# Nanobody substitutions against a Mangrovimonas sorting domain protein

The site posed a mixed chemical problem: valines, a leucine and a tyrosine lay among polar side chains and exposed loop backbone, so a binder had to cover greasy patches while satisfying the hydrogen-bonding groups beside them. The target was a secretion system C-terminal sorting domain-containing protein from an unclassified Mangrovimonas, possibly just one domain of it, and the binder was a 124-residue nanobody.

Target: MENNQIDLAKITYSKFSKELKVKASQGTNLKNVSVYNVLGQRILNKTRLNSNETSLIFSRVENQSYVVVIESSEGVFSKIIALNNL

Starting nanobody: QVQLQESGGGLVQAGESLRLSCAASGGPLRNYAVGWFRQAPGKEREFVASIMIRFGFTYAMDFVKGRFTISRDNSKNTLYLQMNSLKPEDTAVYYCAARELPLGPSGPDTSMYWGQGTQVTVSS

Predicted complex (target, then binder):
Amino acid sequence: MENNQIDLAKITYSKFSKELKVKASQGTNLKNVSVYNVLGQRILNKTRLNSNETSLIFSRVENQSYVVVIESSEGVFSKIIALNNL
Amino acid sequence: QVQLQESGGGLVQAGESLRLSCAASGGPLRNYAVGWFRQAPGKEREFVASIMIRFGFTYAMDFVKGRFTISRDNSKNTLYLQMNSLKPEDTAVYYCAARELPLGPSGPDTSMYWGQGTQVTVSS
């Protein structure tokens, strides 16, 4: 499961807490985090952040891929994650 | 307002291939999530595959994975669905659809825009 790009932010999901956690390097401020489903709907949107990490509650996970878009002090980046509802 | 026009449907034998096209006007596809849906007689419309060009994202449902490939032509504002190894179960009207991506922190919810559909019939 190696990420071939430089890890600007680590994204993990906990089924127990239903939290999508986003953690960037120290010195990098997150500004916005958004999550899009396969139909292009923005299903999560957390704004006005000023920390290197955040959590989003993501309770209604489907068995599919999602696009996580991260705006930070280092620029705007996106990552594709695969989640399931099991 | 984006407008979508599908083409490339027709009658084919099982095992053959077709390529569907979705030409867009009224806005660049880069600003949209764009995809294909299908509806067989007596069934609900179902999602098949999508692309979000801005994010380098493509996705296809398991029932077509490995057989159908979604792609685009950078110069023509056109989306394609390459359908290989077609089965009679793939018989349906295929619709191209687009949803404008709600960019920025306060972007509003967006609606789907639909083409008129193109018939694909796969005979055994």

All structures and binding outcomes here were computed, and none was measured. Numbering runs sequentially along each chain, without an antibody scheme.

In the starting model, the nanobody's framework, CDR2 and CDR3 surrounded the target's V38–R42 loop, while CDR2 also covered neighboring strands. Each variant carried one nanobody substitution and was compared with the baseline, meaning the best design up to that point.

## G107W

G107W in CDR3 was predicted to be neutral, and the baseline stood. Glycine and tryptophan made the same backbone hydrogen bond to target R42, and the large ring found no contact of its own.

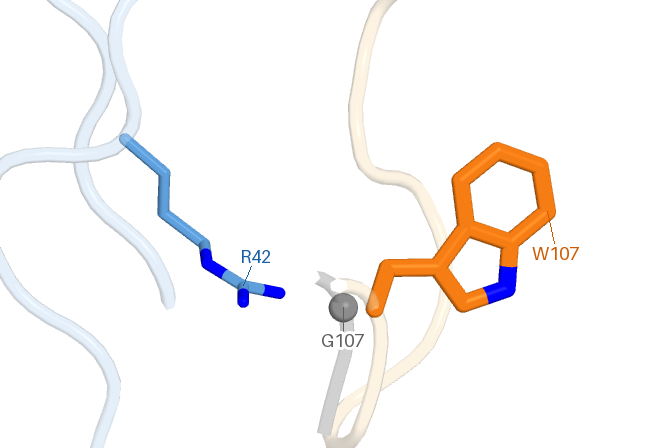
G107W beside target R42, with the old side chain in gray, the new one in orange and target residues in blue. These views use one predicted model apiece and draw its polar contacts as dashes; only those that persist from model to model count as bonds in the text.

## Y59L

Y59L in CDR2 scored far below the baseline. The tyrosine had packed against target V38, Q64 and S65, whereas the leucine variant could not be placed reliably on the target. A shorter, purely aliphatic side chain apparently suited this partly polar patch poorly.

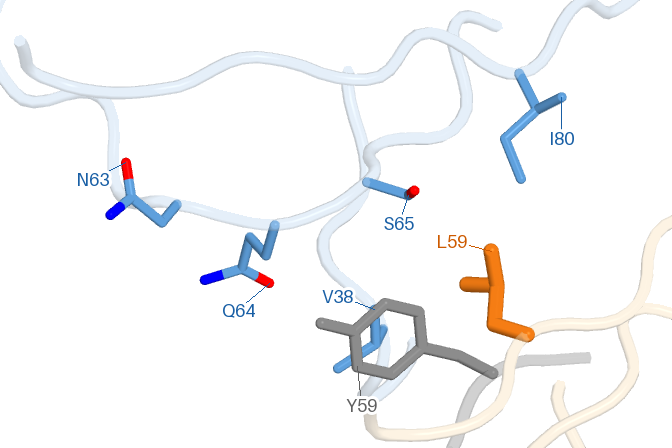
Y59L with target V38, N63, Q64, S65 and I80.

## G107E

With G107E, predicted binding was stronger, and this variant became the baseline. Glutamate kept the backbone hydrogen bond to target R42. Negative charge near that arginine may have helped where tryptophan's bulk had not, but E107 showed no salt bridge, so the contacts did not establish the cause.

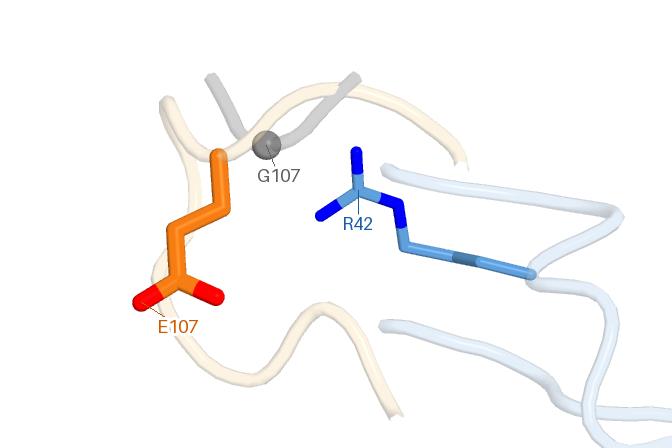
G107E with target R42.

## Y59S

The predicted effect of Y59S was strongly negative. In the baseline, Y59 lay against target V38, Q64 and S65 and hydrogen-bonded to the backbone of N63. Serine only grazed V38 and S65, suggesting that a hydroxyl was of little use without the ring's reach and surface.

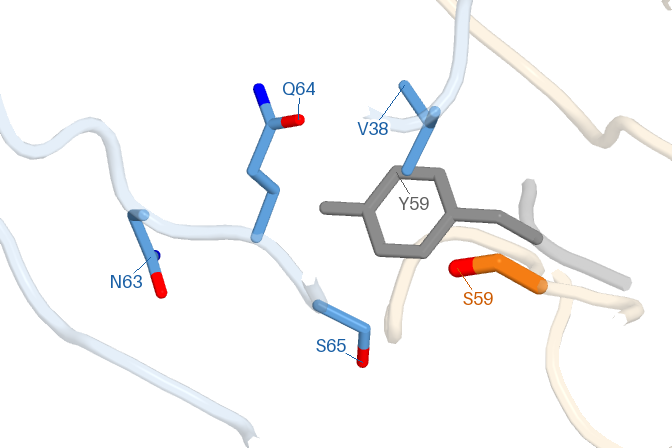
Y59S with target V38, N63, Q64 and S65.

## L103Y

L103Y in CDR3 was predicted to be deleterious. Leucine had brushed target Y36, but tyrosine made no consistent contact, and the nanobody's P102 lost its backbone hydrogen bond to target R42. The larger ring may have disturbed the loop.

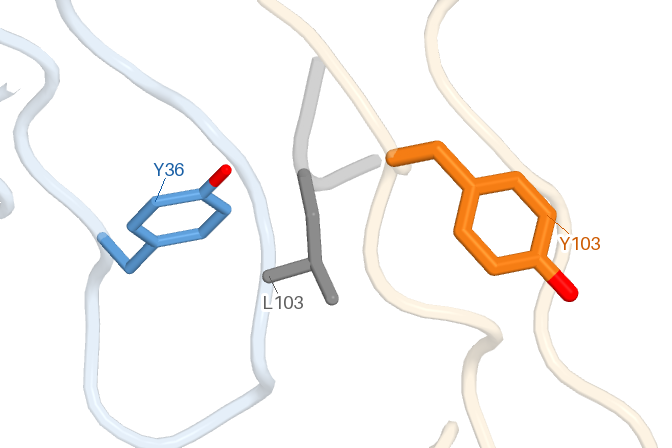
L103Y with target Y36.

## R99T

Predicted binding was much weaker with R99T in CDR3. Arginine had hydrogen-bonded to the backbone of target L39 and packed against G40 and Q41, all of which the short threonine gave up. Nanobody F55 and Y59 also lost packing on target Y36 and S65, respectively, and P102 lost its bond to R42. Such scattered losses suggested that R99 helped position the whole binder.

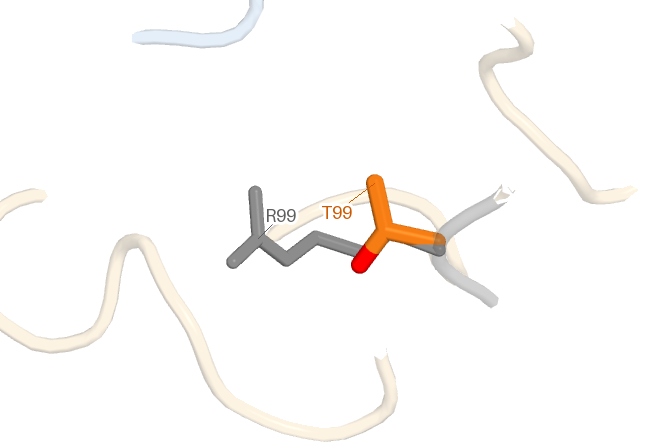
R99T, with the old binder laid onto the new pose and no target residue near enough to draw.

## Y59Q

Y59Q scored below the baseline. Glutamine preserved the packing on target V38, Q64 and S65, and bonded to the backbone of S65 in place of N63. Length and polarity together may explain why it cost less than leucine or serine, although it still seemed an imperfect replacement for the broad, rigid ring.

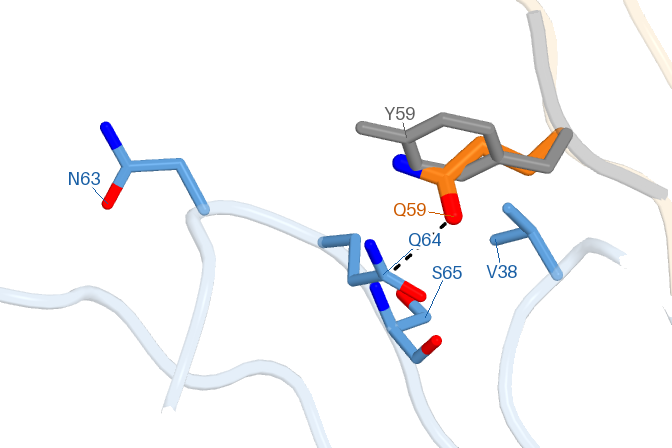
Y59Q with target V38, N63, Q64 and S65.

## L101I

L101I in CDR3 left predicted binding essentially unchanged and was not kept. Leucine had packed against target Y36 and G40, and isoleucine retained only Y36. Hydrophobic cover for that tyrosine was apparently enough.

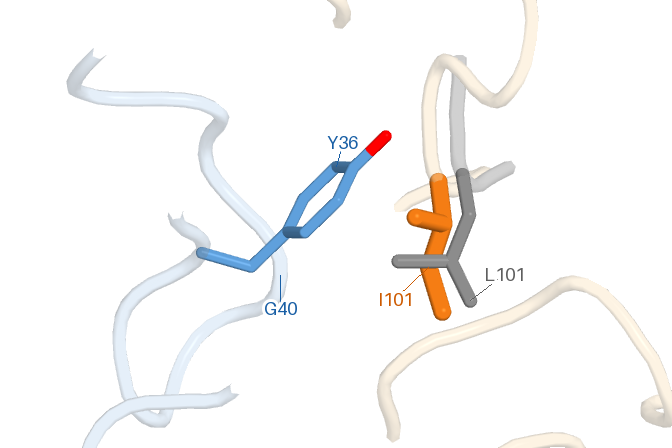
L101I with target Y36 and G40.

## F57S

For F57S in CDR2, the predicted effect was negative. Phenylalanine had spanned target V38, S65, V67 and I80; serine kept V67 and I80 and added a hydrogen bond to S78. Nanobody M52 gained packing on target Y36 and V67, but F55 lost V67 and Y59 lost Q64. The new contacts seemingly could not replace a ring on this largely hydrophobic surface.

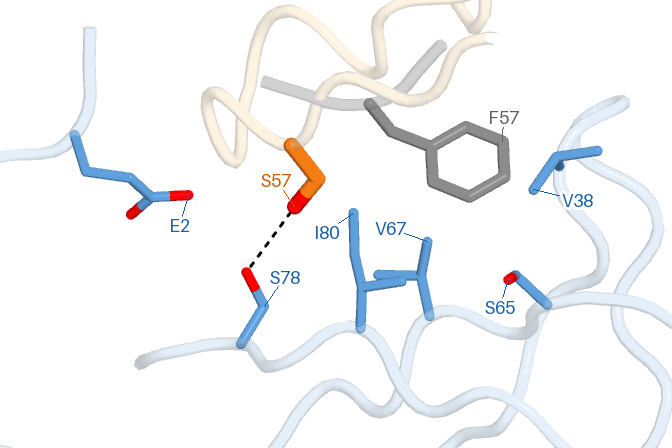
F57S with target E2, V38, S65, V67, S78 and I80.

## D109N

D109N in CDR3 was predicted to be beneficial and joined G107E in the baseline. Aspartate had formed a salt bridge with target R42, whereas asparagine packed against Q41 and hydrogen-bonded to the R42 backbone. Unlike a carboxylate, an amide can donate a hydrogen bond, and this fit to the loop may have outweighed the lost charge pair.

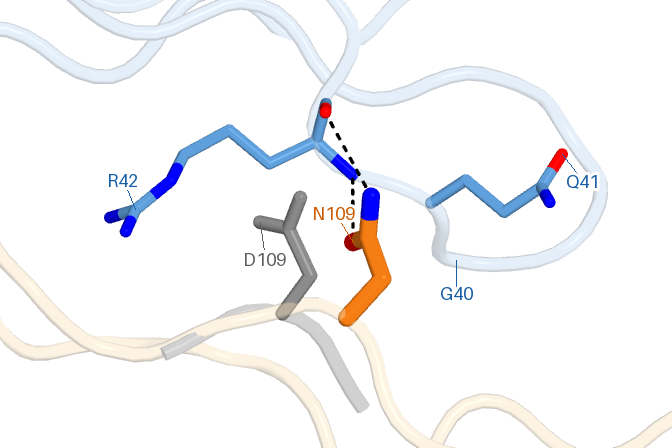
D109N with target G40, Q41 and R42.

## N31R

N31R in CDR1 scored level with the baseline and was set aside. Neither residue made steady contact with the target, so the added charge had no evident partner.

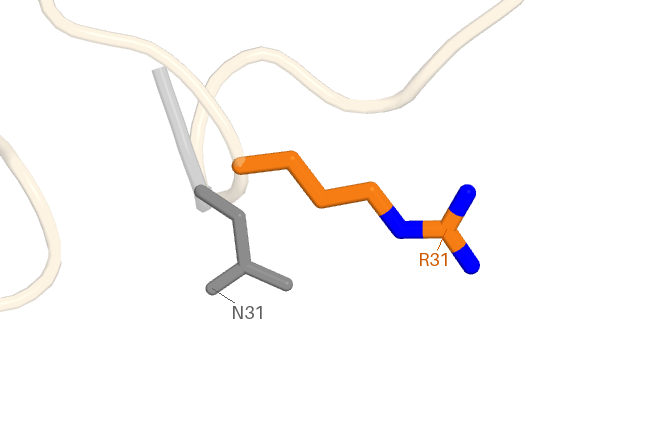
N31R, with no target residue near enough to draw.

## G104S

The predicted effect of G104S in CDR3 was negligible, so glycine stayed. The backbone hydrogen bond to target R42 persisted, and nanobody P105 gained a backbone bond to R42 and packing on T47. These additions brought no computed advantage.

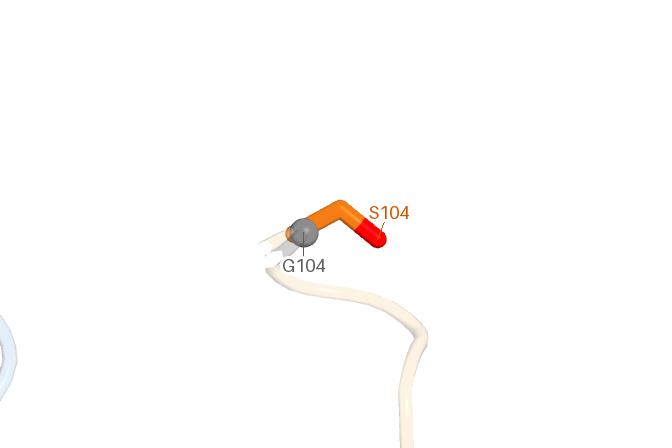
G104S, with no target residue in drawing range.

## R30K

R30K in CDR1 was predicted to be neutral and was not adopted. Arginine had formed a salt bridge with target E2, while lysine held no lasting contact. That particular bridge appeared dispensable, at least with the positive charge retained.

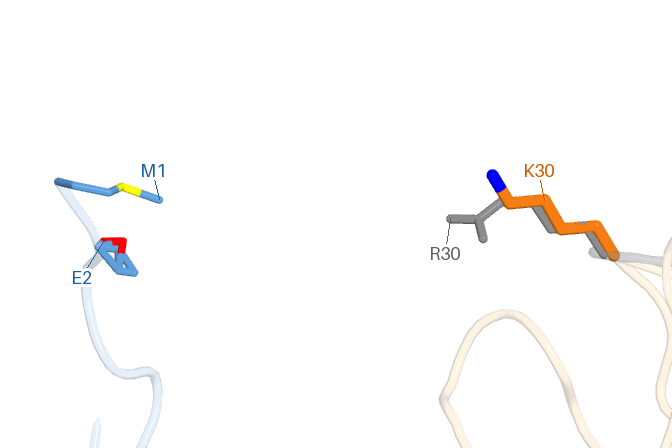
R30K with target M1 and E2.

## G104Q

G104Q scored about the same as the baseline, which was retained. Like serine, glutamine kept the backbone bond to target R42, and nanobody P105 again gained contacts with R42 and T47. Position 104 seemed to work through its main chain, whichever of these residues occupied it.

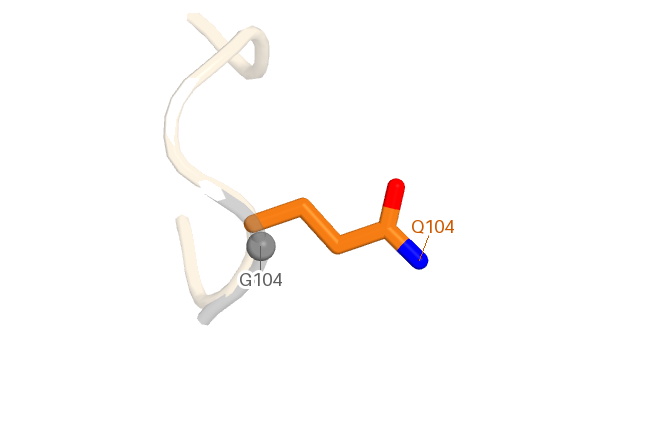
G104Q, with no target residue close enough to show.

## R54N

Predicted binding was weaker with R54N in CDR2. Arginine had packed against target E2, and asparagine lost that contact. Although nanobody M52 gained packing on target V38 and P105 a backbone bond to R42, a long, positive side chain near the glutamate may have mattered more.

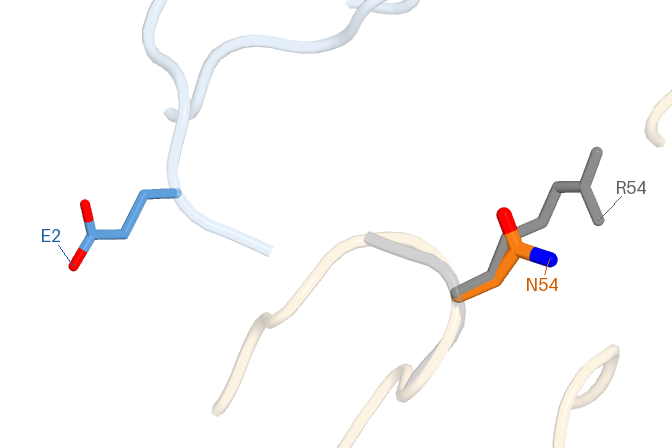
R54N with target E2.

## P105Q

P105Q in CDR3 was predicted to be deleterious. Proline's backbone hydrogen bond to target N45 gave way to glutamine packing on T47. Nanobody P102 and E107 lost their backbone bonds to target R42, and N109 lost its packing on Q41, although S106 gained a backbone bond to R42 and M52 packed on V38. Proline's rigidity had probably kept the loop aligned.

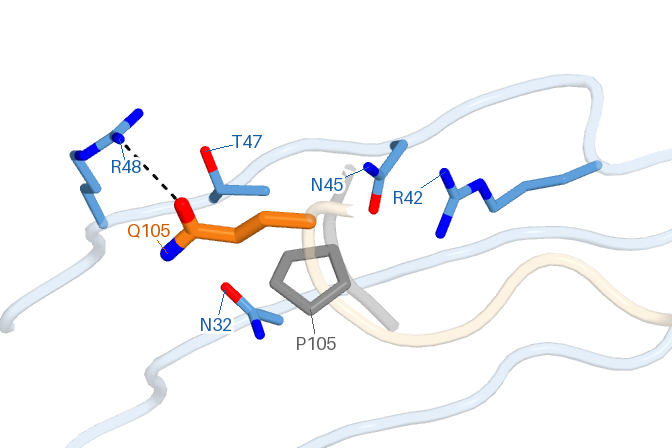
P105Q with target N32, R42, N45, T47 and R48.

## M52K

M52K in CDR2 scored far below the baseline. Methionine had only lightly touched target N37, V38, G40 and V67, yet the lysine variant yielded no trustworthy binding pose. One plausible cause was the cost of burying a charge beside those valines.

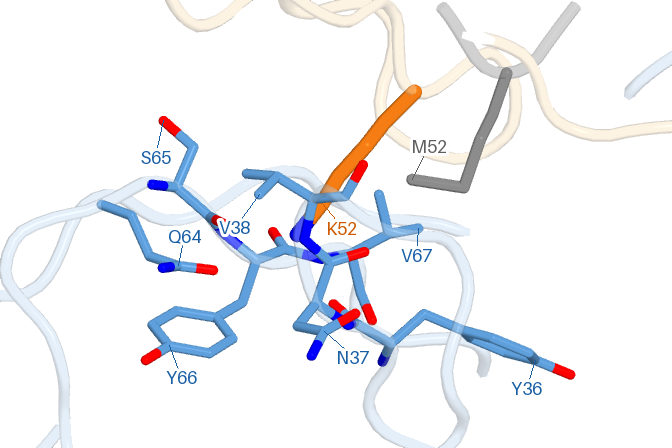
M52K, with the variant laid onto the earlier design's pose, near target Y36, N37, V38, Q64, S65, Y66 and V67.

## A33G

A33G in CDR1 had a negative predicted effect. Alanine's faint contact with target L39 and G40 disappeared, while nanobody M52 gained packing on target Y36 and P105 a backbone bond to R42. The methyl group may have filled a small gap or restrained the backbone, but the contacts did not settle this.

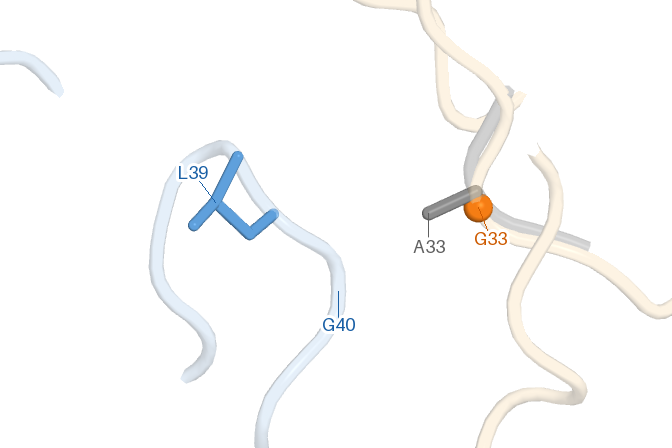
A33G with target L39 and G40.

## What the predictions favored at this site

The best design carried G107E and D109N. It scored far above the starting nanobody, and its interface was predicted with confidence.

Final nanobody: QVQLQESGGGLVQAGESLRLSCAASGGPLRNYAVGWFRQAPGKEREFVASIMIRFGFTYAMDFVKGRFTISRDNSKNTLYLQMNSLKPEDTAVYYCAARELPLGPSEPNTSMYWGQGTQVTVSS

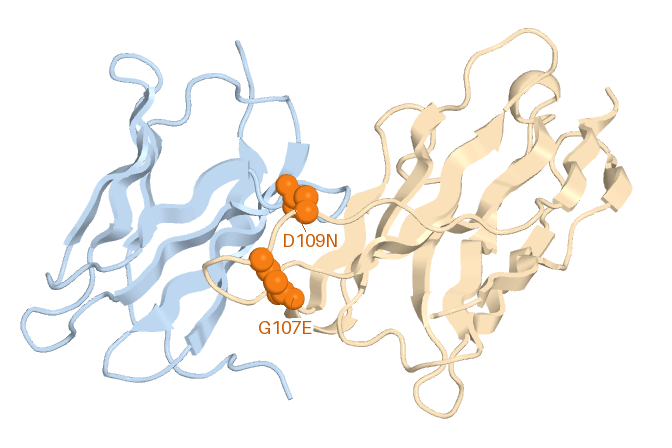
The final complex, with the target in pale blue, the binder in pale orange and the side chains that differ from the start as orange spheres.

The predictions favored aromatic cover for the target's hydrophobic surface: nanobody Y59 over target V38, Q64 and S65, and F57 over V38, V67 and I80. Nanobody F37, F47 and F55 extended this cover and S50 bonded to the target V38 backbone, although none of these was varied. The models also preferred methionine at nanobody position 52, alanine at 33 and arginine at 54.

Along the target's L39–R42 stretch, the predictions favored backbone hydrogen bonding. The nanobody did best with the long R99 reaching the L39 backbone, proline at 105, glutamate at 107 and a neutral amide at 109. Nanobody positions 30, 31, 101 and 104 tolerated the substitutions tried, without gain.

The changes to avoid, by these predictions, were removing the nanobody's rings at 57 or 59, shortening R99 or R54, placing lysine at 52 or glycine at 33, and disturbing CDR3 with tyrosine at 103 or glutamine at 105.